The binder covers a long, mostly helical surface on a conserved domain protein from Paenibacillus. The surface is largely hydrophobic, with small alanines and glycines set among bulkier side chains and a scattering of polar and charged groups. The binder is a 79-residue minibinder that lays two helices along it.

The target sequence, possibly one domain of the protein, is: MLVKWLEPVIESECEEINDQLLHNENGEVYSSVITIIKKNVNLDENESYELENCFLVAIRNAVEVSYRKGLIDGISIYRK

The starting binder is: FNEQVVRELIEGIIGDLQNLLLDIVDNNSPHLSDKEKEEVKAQIRPLMKKKAQQIYDKVVARLRPELKRLRKELGIDPN

Here is the predicted structure of the unmutated complex.
Amino acid sequence: MLVKWLEPVIESECEEINDQLLHNENGEVYSSVITIIKKNVNLDENESYELENCFLVAIRNAVEVSYRKGLIDGISIYRK
Amino acid sequence: FNEQVVRELIEGIIGDLQNLLLDIVDNNSPHLSDKEKEEVKAQIRPLMKKKAQQIYDKVVARLRPELKRLRKELGIDPN
């Protein structure tokens, strides 16, 4: 029950975190890794797209899984 | 919240991605010598560690104030 109420909050916060991770020097780390791989591995256009998508999906998963766990655990401890 | 659990989740997911990227370098660059492959991987590893830290920092920065807000709201649950 409580978790369903939190879902919009989790989604909104994760979207904000992902947006922040794509801007400024945070986005430079992502771009640097992609550039290094593209310079040293011959990837066609589809393979390059799949690589970037896989990276971005992993980032989104890391954000969502960790934020959700931290939020739910923090609330559960509080409510004994 | 347990900050170590949050860190471990992030490090696990980003670590799996790192291993995938390192395997791509090893298996899809036949024109590179073993030394060149290791040089490429040595460039990738610290960037992946930095990315995991960036994710952790942003997640924690959003978690702390939201938990404070929800604690206040849930402590006064109107049911």

All structures and binding effects described here are computed, not measured in a laboratory.

The binder's first helix runs along target F55, A58, A62, V65 and K69. Its second travels from target I36 and V29, past L21, I17 and E13, to L71 and G74. Each trial is compared with the reference, the best design so far, which is initially the starting binder. Substitutions are always in the binder, and target residues are marked as such.

Trial 1 changes the binder by L21M/K50R, with no net effect on predicted binding. Methionine keeps the leucine's contact with target I37 and also reaches target L51, while arginine only grazes target E25 and V29, the valine on which the lysine rested. Neither substitution is kept.

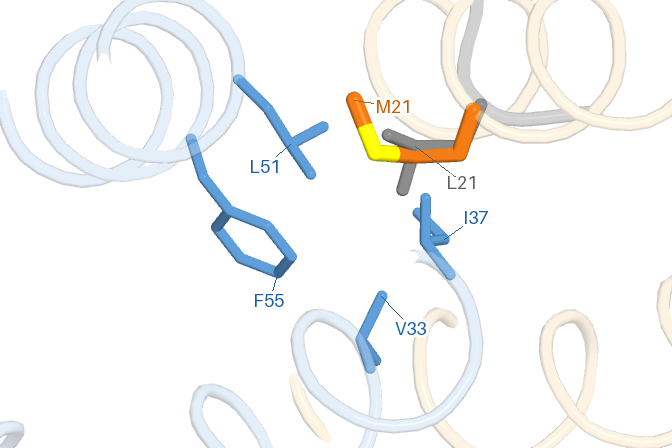
L21M is shown with the old side chain in gray, the new one in orange, and target V33, I37, L51 and F55 in blue. Dashes in these pictures mark polar contacts in a single prediction; a bond that most other predictions lack is treated as absent in the text.

In trial 2, L47V/L67F leaves a weaker predicted binder. L47 spans target V29, S32 and V33, whereas the shorter valine reaches only the last. F67 adds target I75 to L71 and G74, and the binder's tail gains contacts, but I55 loses target A62. The thinner central packing plausibly outweighs the gains at the end.

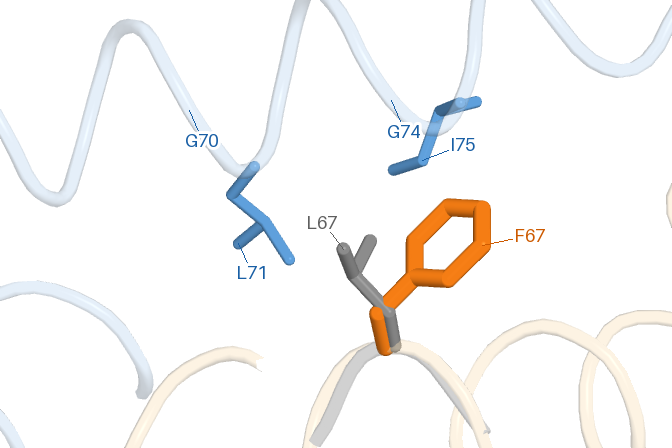
L67F is shown beside target G70, L71, G74 and I75.

Trial 3 builds V5L/K51N from the reference, and it is predicted to bind neither more nor less strongly. Position 5 stays against target K69. Asparagine gives up the lysine's hydrogen bonds to the target backbone at L21 and N26 and only brushes the nearby hydrophobic residues, so those bonds seem dispensable.

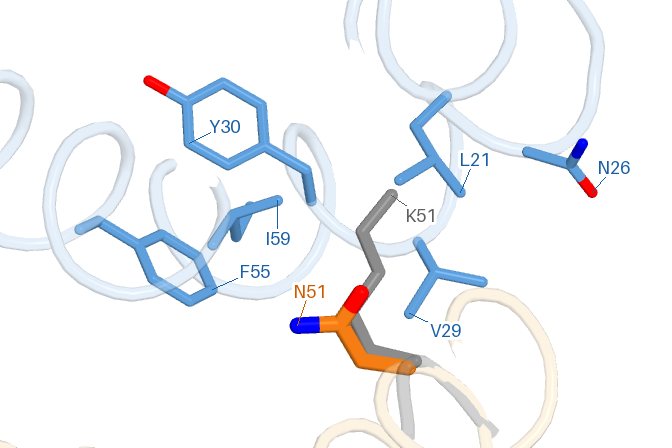
K51N is shown among target L21, N26, V29, F55 and I59.

Trial 4 introduces R62H/R71K, and computed binding is essentially unchanged. Histidine trades the salt bridge with target E13 for hydrogen bonds to target E13 and Q20 and contact with target Y67, apparently a fair exchange. K71 lets go of target Y78 and just skims target G74.

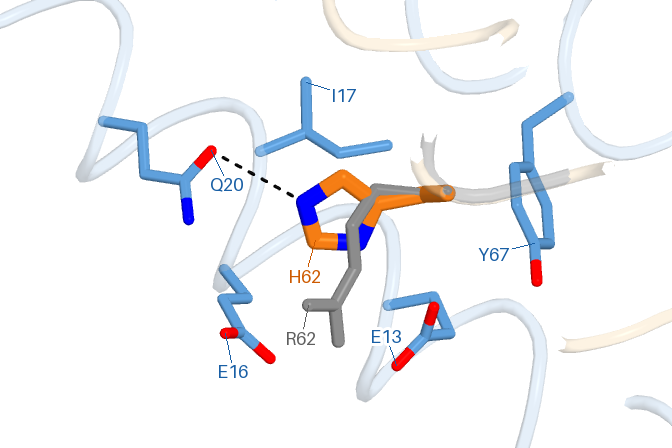
R62H is shown with target E13, E16, I17, Q20 and Y67.

In trial 5, L17M/L67V yields a stronger predicted binder. The longer, flexible methionine retains target F55 and A58 and extends to target C54, while valine keeps the leucine's partners, target L71 and G74. Elsewhere, binder L21 meets target L51, E66 meets target L71, and S29 hydrogen-bonds to the backbone of target N40. Fuller coverage around target C54 may be the reason, though neither substitution is tested alone. Both are carried into the new reference.

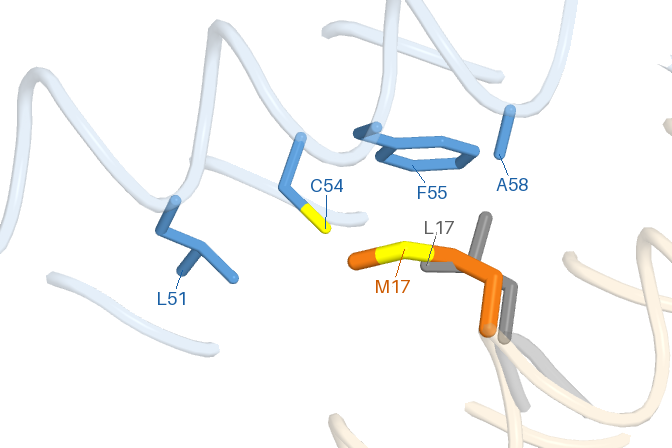
L17M is shown against target L51, C54, F55 and A58.

Trial 6 applies I55W/I76M, and a large drop in predicted binding follows. I55 sits against target L21, I59 and A62, and tryptophan exchanges target I59 for V63. On the neighbouring helix, L9 loses target S66 and I13 loses target A58 and N61, suggesting that the bulky ring disturbs how that helix seats. M76, which swaps target I77 for Y78, may also contribute.

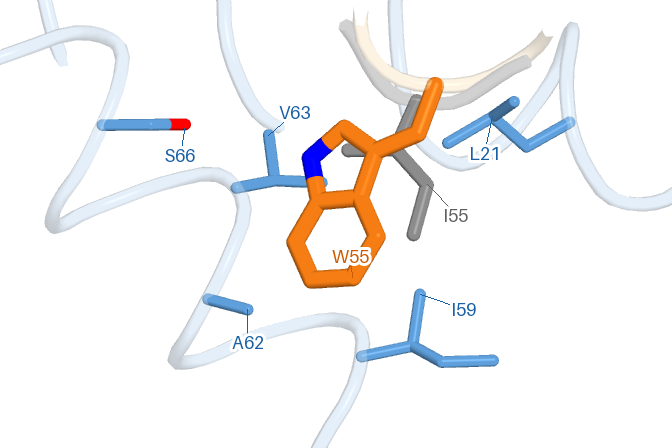
I55W is shown among target L21, I59, A62, V63 and S66.

In trial 7, M17W/L74P leaves the binder weaker in the prediction. Tryptophan adds target L51 to the methionine's contacts, but I13 loses target A58. Proline, a poor helix former, abandons the leucine's contacts with target W5 and I75, and nearby L70 and I76 also lose packing. Crowding at 17 or loosening of the helix end could be responsible.

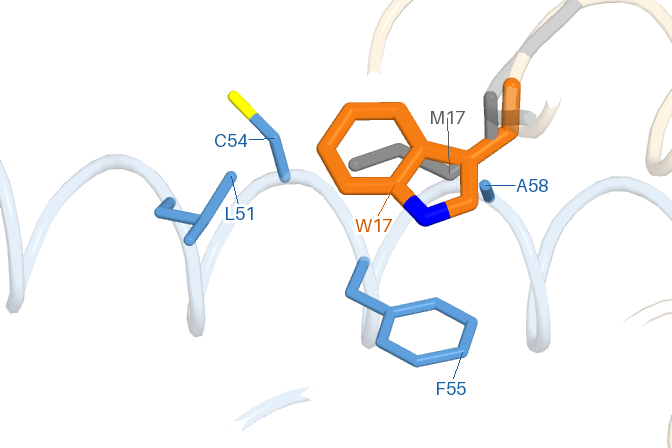
M17W is shown against target L51, C54, F55 and A58.

The M17F/Q43R variant of trial 8 is expected to bind about as well as the reference. Phenylalanine also adds target L51, and arginine settles against target I36, which glutamine scarcely reached. Position 17 appears to accept a modest aromatic ring, but the extra contact brings no advantage.

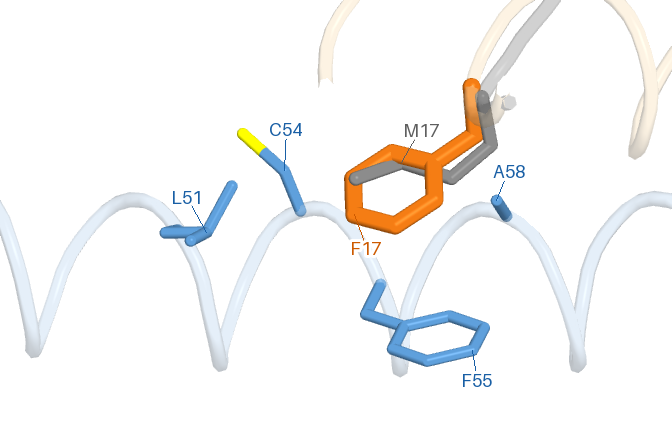
M17F is shown against target L51, C54, F55 and A58.

Trial 9 changes the binder by K50T/R62M, and predicted binding is impaired. Methionine still lies along target E13, E16 and I17 but cannot form the arginine's salt bridge, and threonine nearly withdraws from target V29. The S29 hydrogen bond and the contacts of L70 and L74 with target W5 also disappear. Leaving target E13 without a polar partner is one plausible cost.

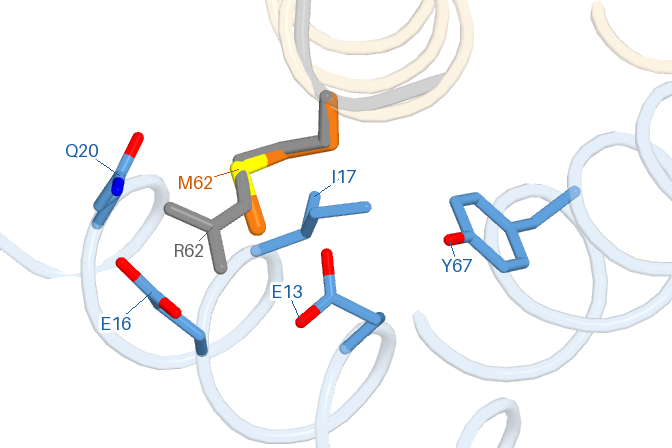
R62M is shown with target E13, E16, I17, Q20 and Y67.

In trial 10, K58I/E66Q gives an equally good predicted binder. Isoleucine adds target I17 to Q20 and L21, while glutamine keeps target L71 and loses target V9. Removing the negative charge at 66 brings no evident benefit in this pairing.

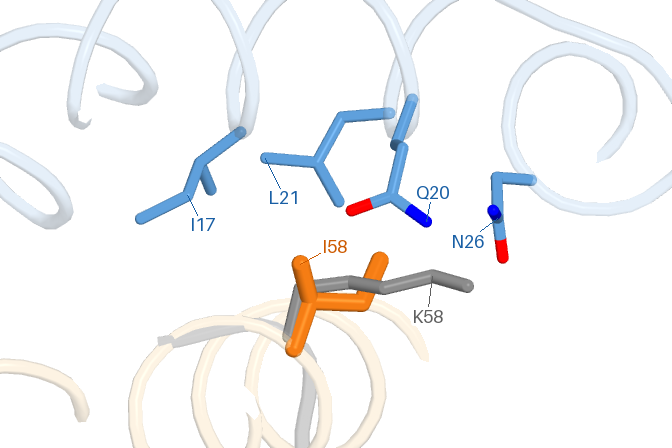
K58I is shown beside target I17, Q20, L21 and N26.

Trial 11 builds F1M/E66K from the reference, and it is predicted to be the far stronger binder. Methionine rests on target G70 just as phenylalanine did. Position 66 keeps target V9 and moves from target L71 to E13, and L70 also leaves target L71. A lysine beside that glutamate is electrostatically sensible, but the gain belongs to the pair, and both substitutions enter the reference.

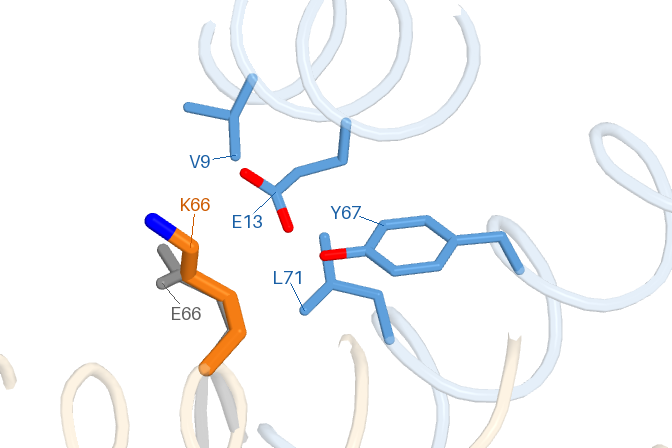
E66K is shown with target V9, E13, Y67 and L71.

Trial 12 introduces I13L/K66Y, with no net change in modelled binding. Leucine keeps target A62 and V65 but drops target A58 and N61. Tyrosine lies against target V9 and L71, away from target E13. A positive charge at 66 therefore seems unnecessary, and the contacts do not fully explain the preceding gain.

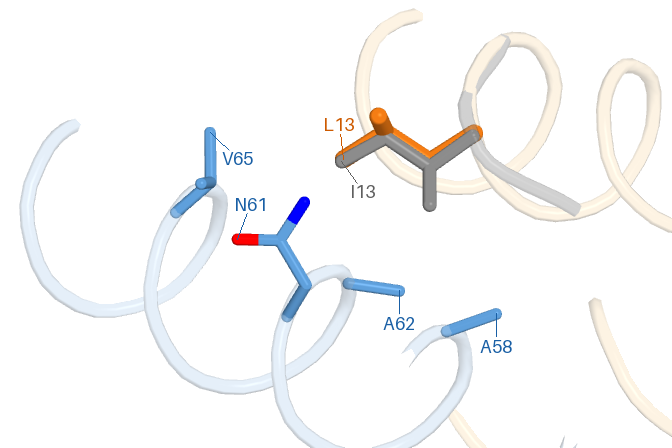
I13L is shown against target A58, N61, A62 and V65.

In trial 13, I13V/L32F leaves predicted binding about level. The smaller valine holds target A58 and A62 while releasing target N61 and V65. In the loop, F32 rests more fully on target N40 than leucine did, and N28 reaches target V41. These changes may cancel, or each may matter little.

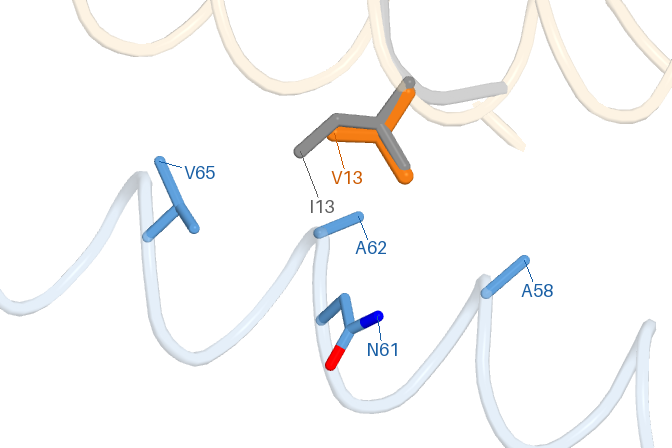
I13V is shown against target A58, N61, A62 and V65.

The M1L/I24M variant of trial 14 is computed to bind much like the reference. Leucine stays on target G70. M24 reaches beyond target V41 to L43 and L51, and N28 forms a backbone hydrogen bond with target N42. However, binder L21 loses target L51, so some of the packing is merely redistributed.

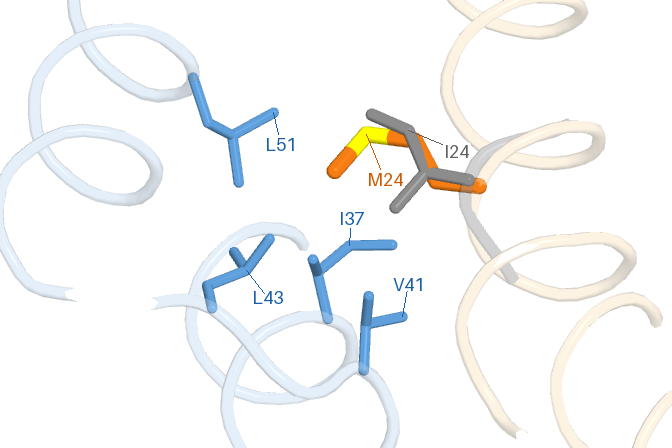
I24M is shown among target I37, V41, L43 and L51.

Trial 15 applies K51F/I76W, and predicted binding declines. Phenylalanine gains target Y30 and F55 but forfeits the hydrogen bond to the backbone of target N26. Tryptophan trades target I77 for Y78 and R79. Since asparagine was tolerated at 51 without that bond, the likelier cost is added bulk, with I55 losing target I59 and A62.

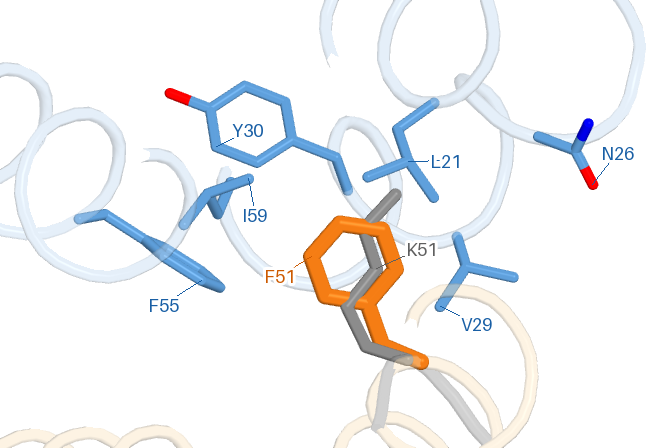
K51F is shown among target N26, V29, Y30, F55 and I59.

In trial 16, L32K/L74P produces a binder of similar predicted strength. Lysine turns a glancing contact with target N40 into a hydrogen bond, while proline again gives up target W5 and I75. This points toward tryptophan as the liability in trial 7, although K32 or the changed reference could be masking a cost of proline.

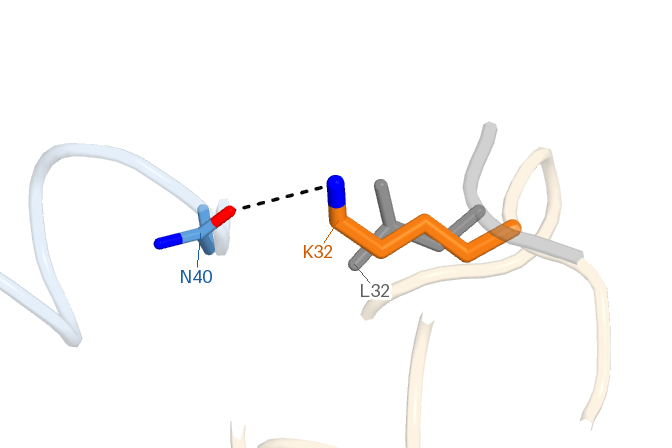
L32K is shown next to target N40.

Trial 17 builds K51Q/K58I from the reference, and the expected binding is neither stronger nor weaker. Glutamine retains target V29 and I59 without the backbone hydrogen bond, again suggesting that the bond is optional. Isoleucine spreads from target L21 to I17 and Q20, once more without evident benefit.

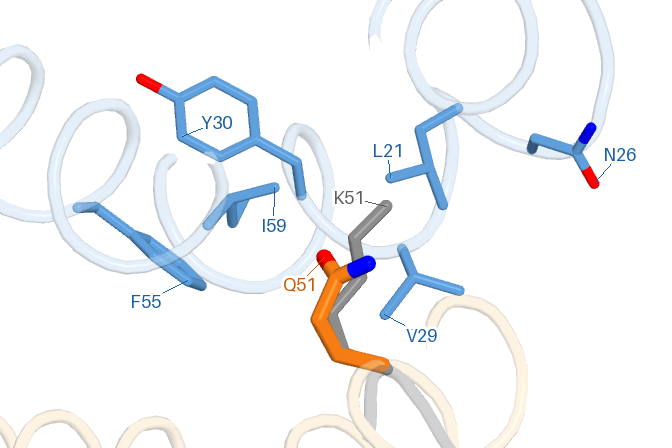
K51Q is shown among target L21, N26, V29 and I59.

Trial 18 changes the binder by Q43K/R62Y, with no overall effect on predicted binding. Position 43 remains at the fringe of target I36. Tyrosine stays on target E16 and I17 but loses the salt bridge, so losing that bridge is unlikely to explain trial 9 by itself.

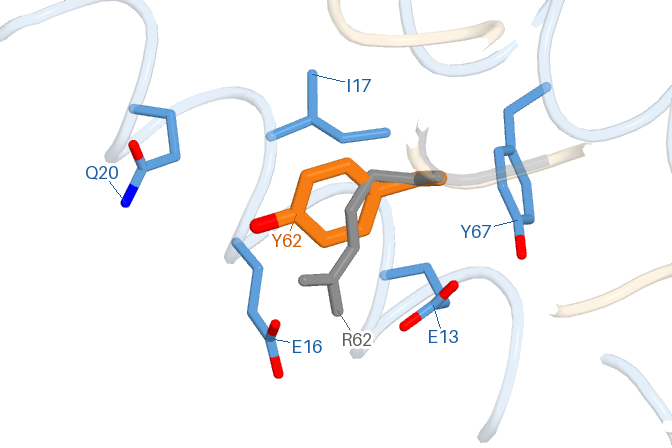
R62Y is shown with target E13, E16, I17, Q20 and Y67.

In trial 19, I10E/I44F leaves a far weaker predicted binder. I10 covers target A62 and S66, whereas glutamate finds no stable contact, probably because a carboxylate is costly to bury there. Phenylalanine adds target V33 to I36 and I37, but M48 loses target V33, M17 loses target C54 and Q54 loses target V29. Both misplaced charge and crowding may contribute.

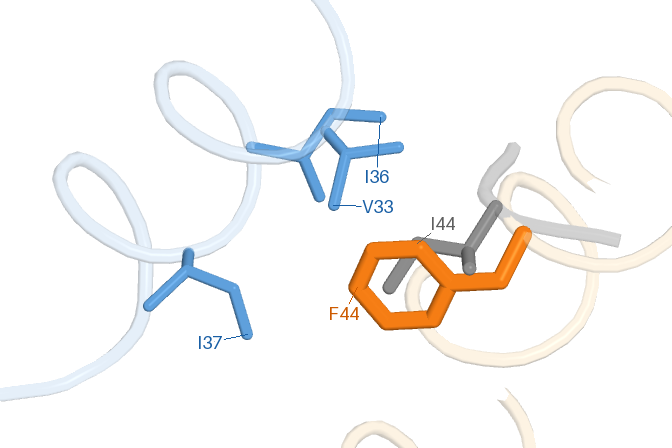
I44F is shown beside target V33, I36 and I37.

The best design is the reference from trial 11, which carries F1M/L17M/E66K/L67V and is predicted to bind far better than the start, with a confidently modelled interface.

Its sequence is: MNEQVVRELIEGIIGDMQNLLLDIVDNNSPHLSDKEKEEVKAQIRPLMKKKAQQIYDKVVARLRPKVKRLRKELGIDPN

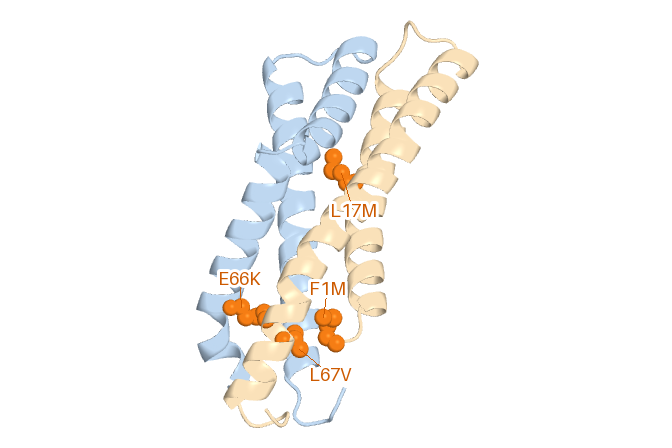
The final complex is shown with the target in pale blue, the binder in pale orange, and the side chains of F1M/L17M/E66K/L67V as orange spheres.

The predictions favor a continuous face of medium-sized hydrophobic side chains against this target, though paired substitutions make each positional preference an inference. On the binder's first helix, L9, I10, I13 and M17 cover the target from C54 to K69, with leucine or valine tolerated at 13 and phenylalanine at 17. On the second, I44, L47, M48, I55, V59, L63 and V67 continue that face. Near target E13, the favored designs have arginine, histidine or tyrosine at 62 and lysine or tyrosine at 66. They also have methionine or leucine at position 1 and a polar residue at 51, which can be lysine, asparagine or glutamine.

The predictions argue against a charge at 10, a shorter side chain at 47, methionine at 62 together with threonine at 50, tryptophan at 17, and aromatic bulk at 44, 51 or 55. They favor side chains that fit while leaving their neighbours seated, since the variants with those large rings gain contacts locally but lose them elsewhere along the interface.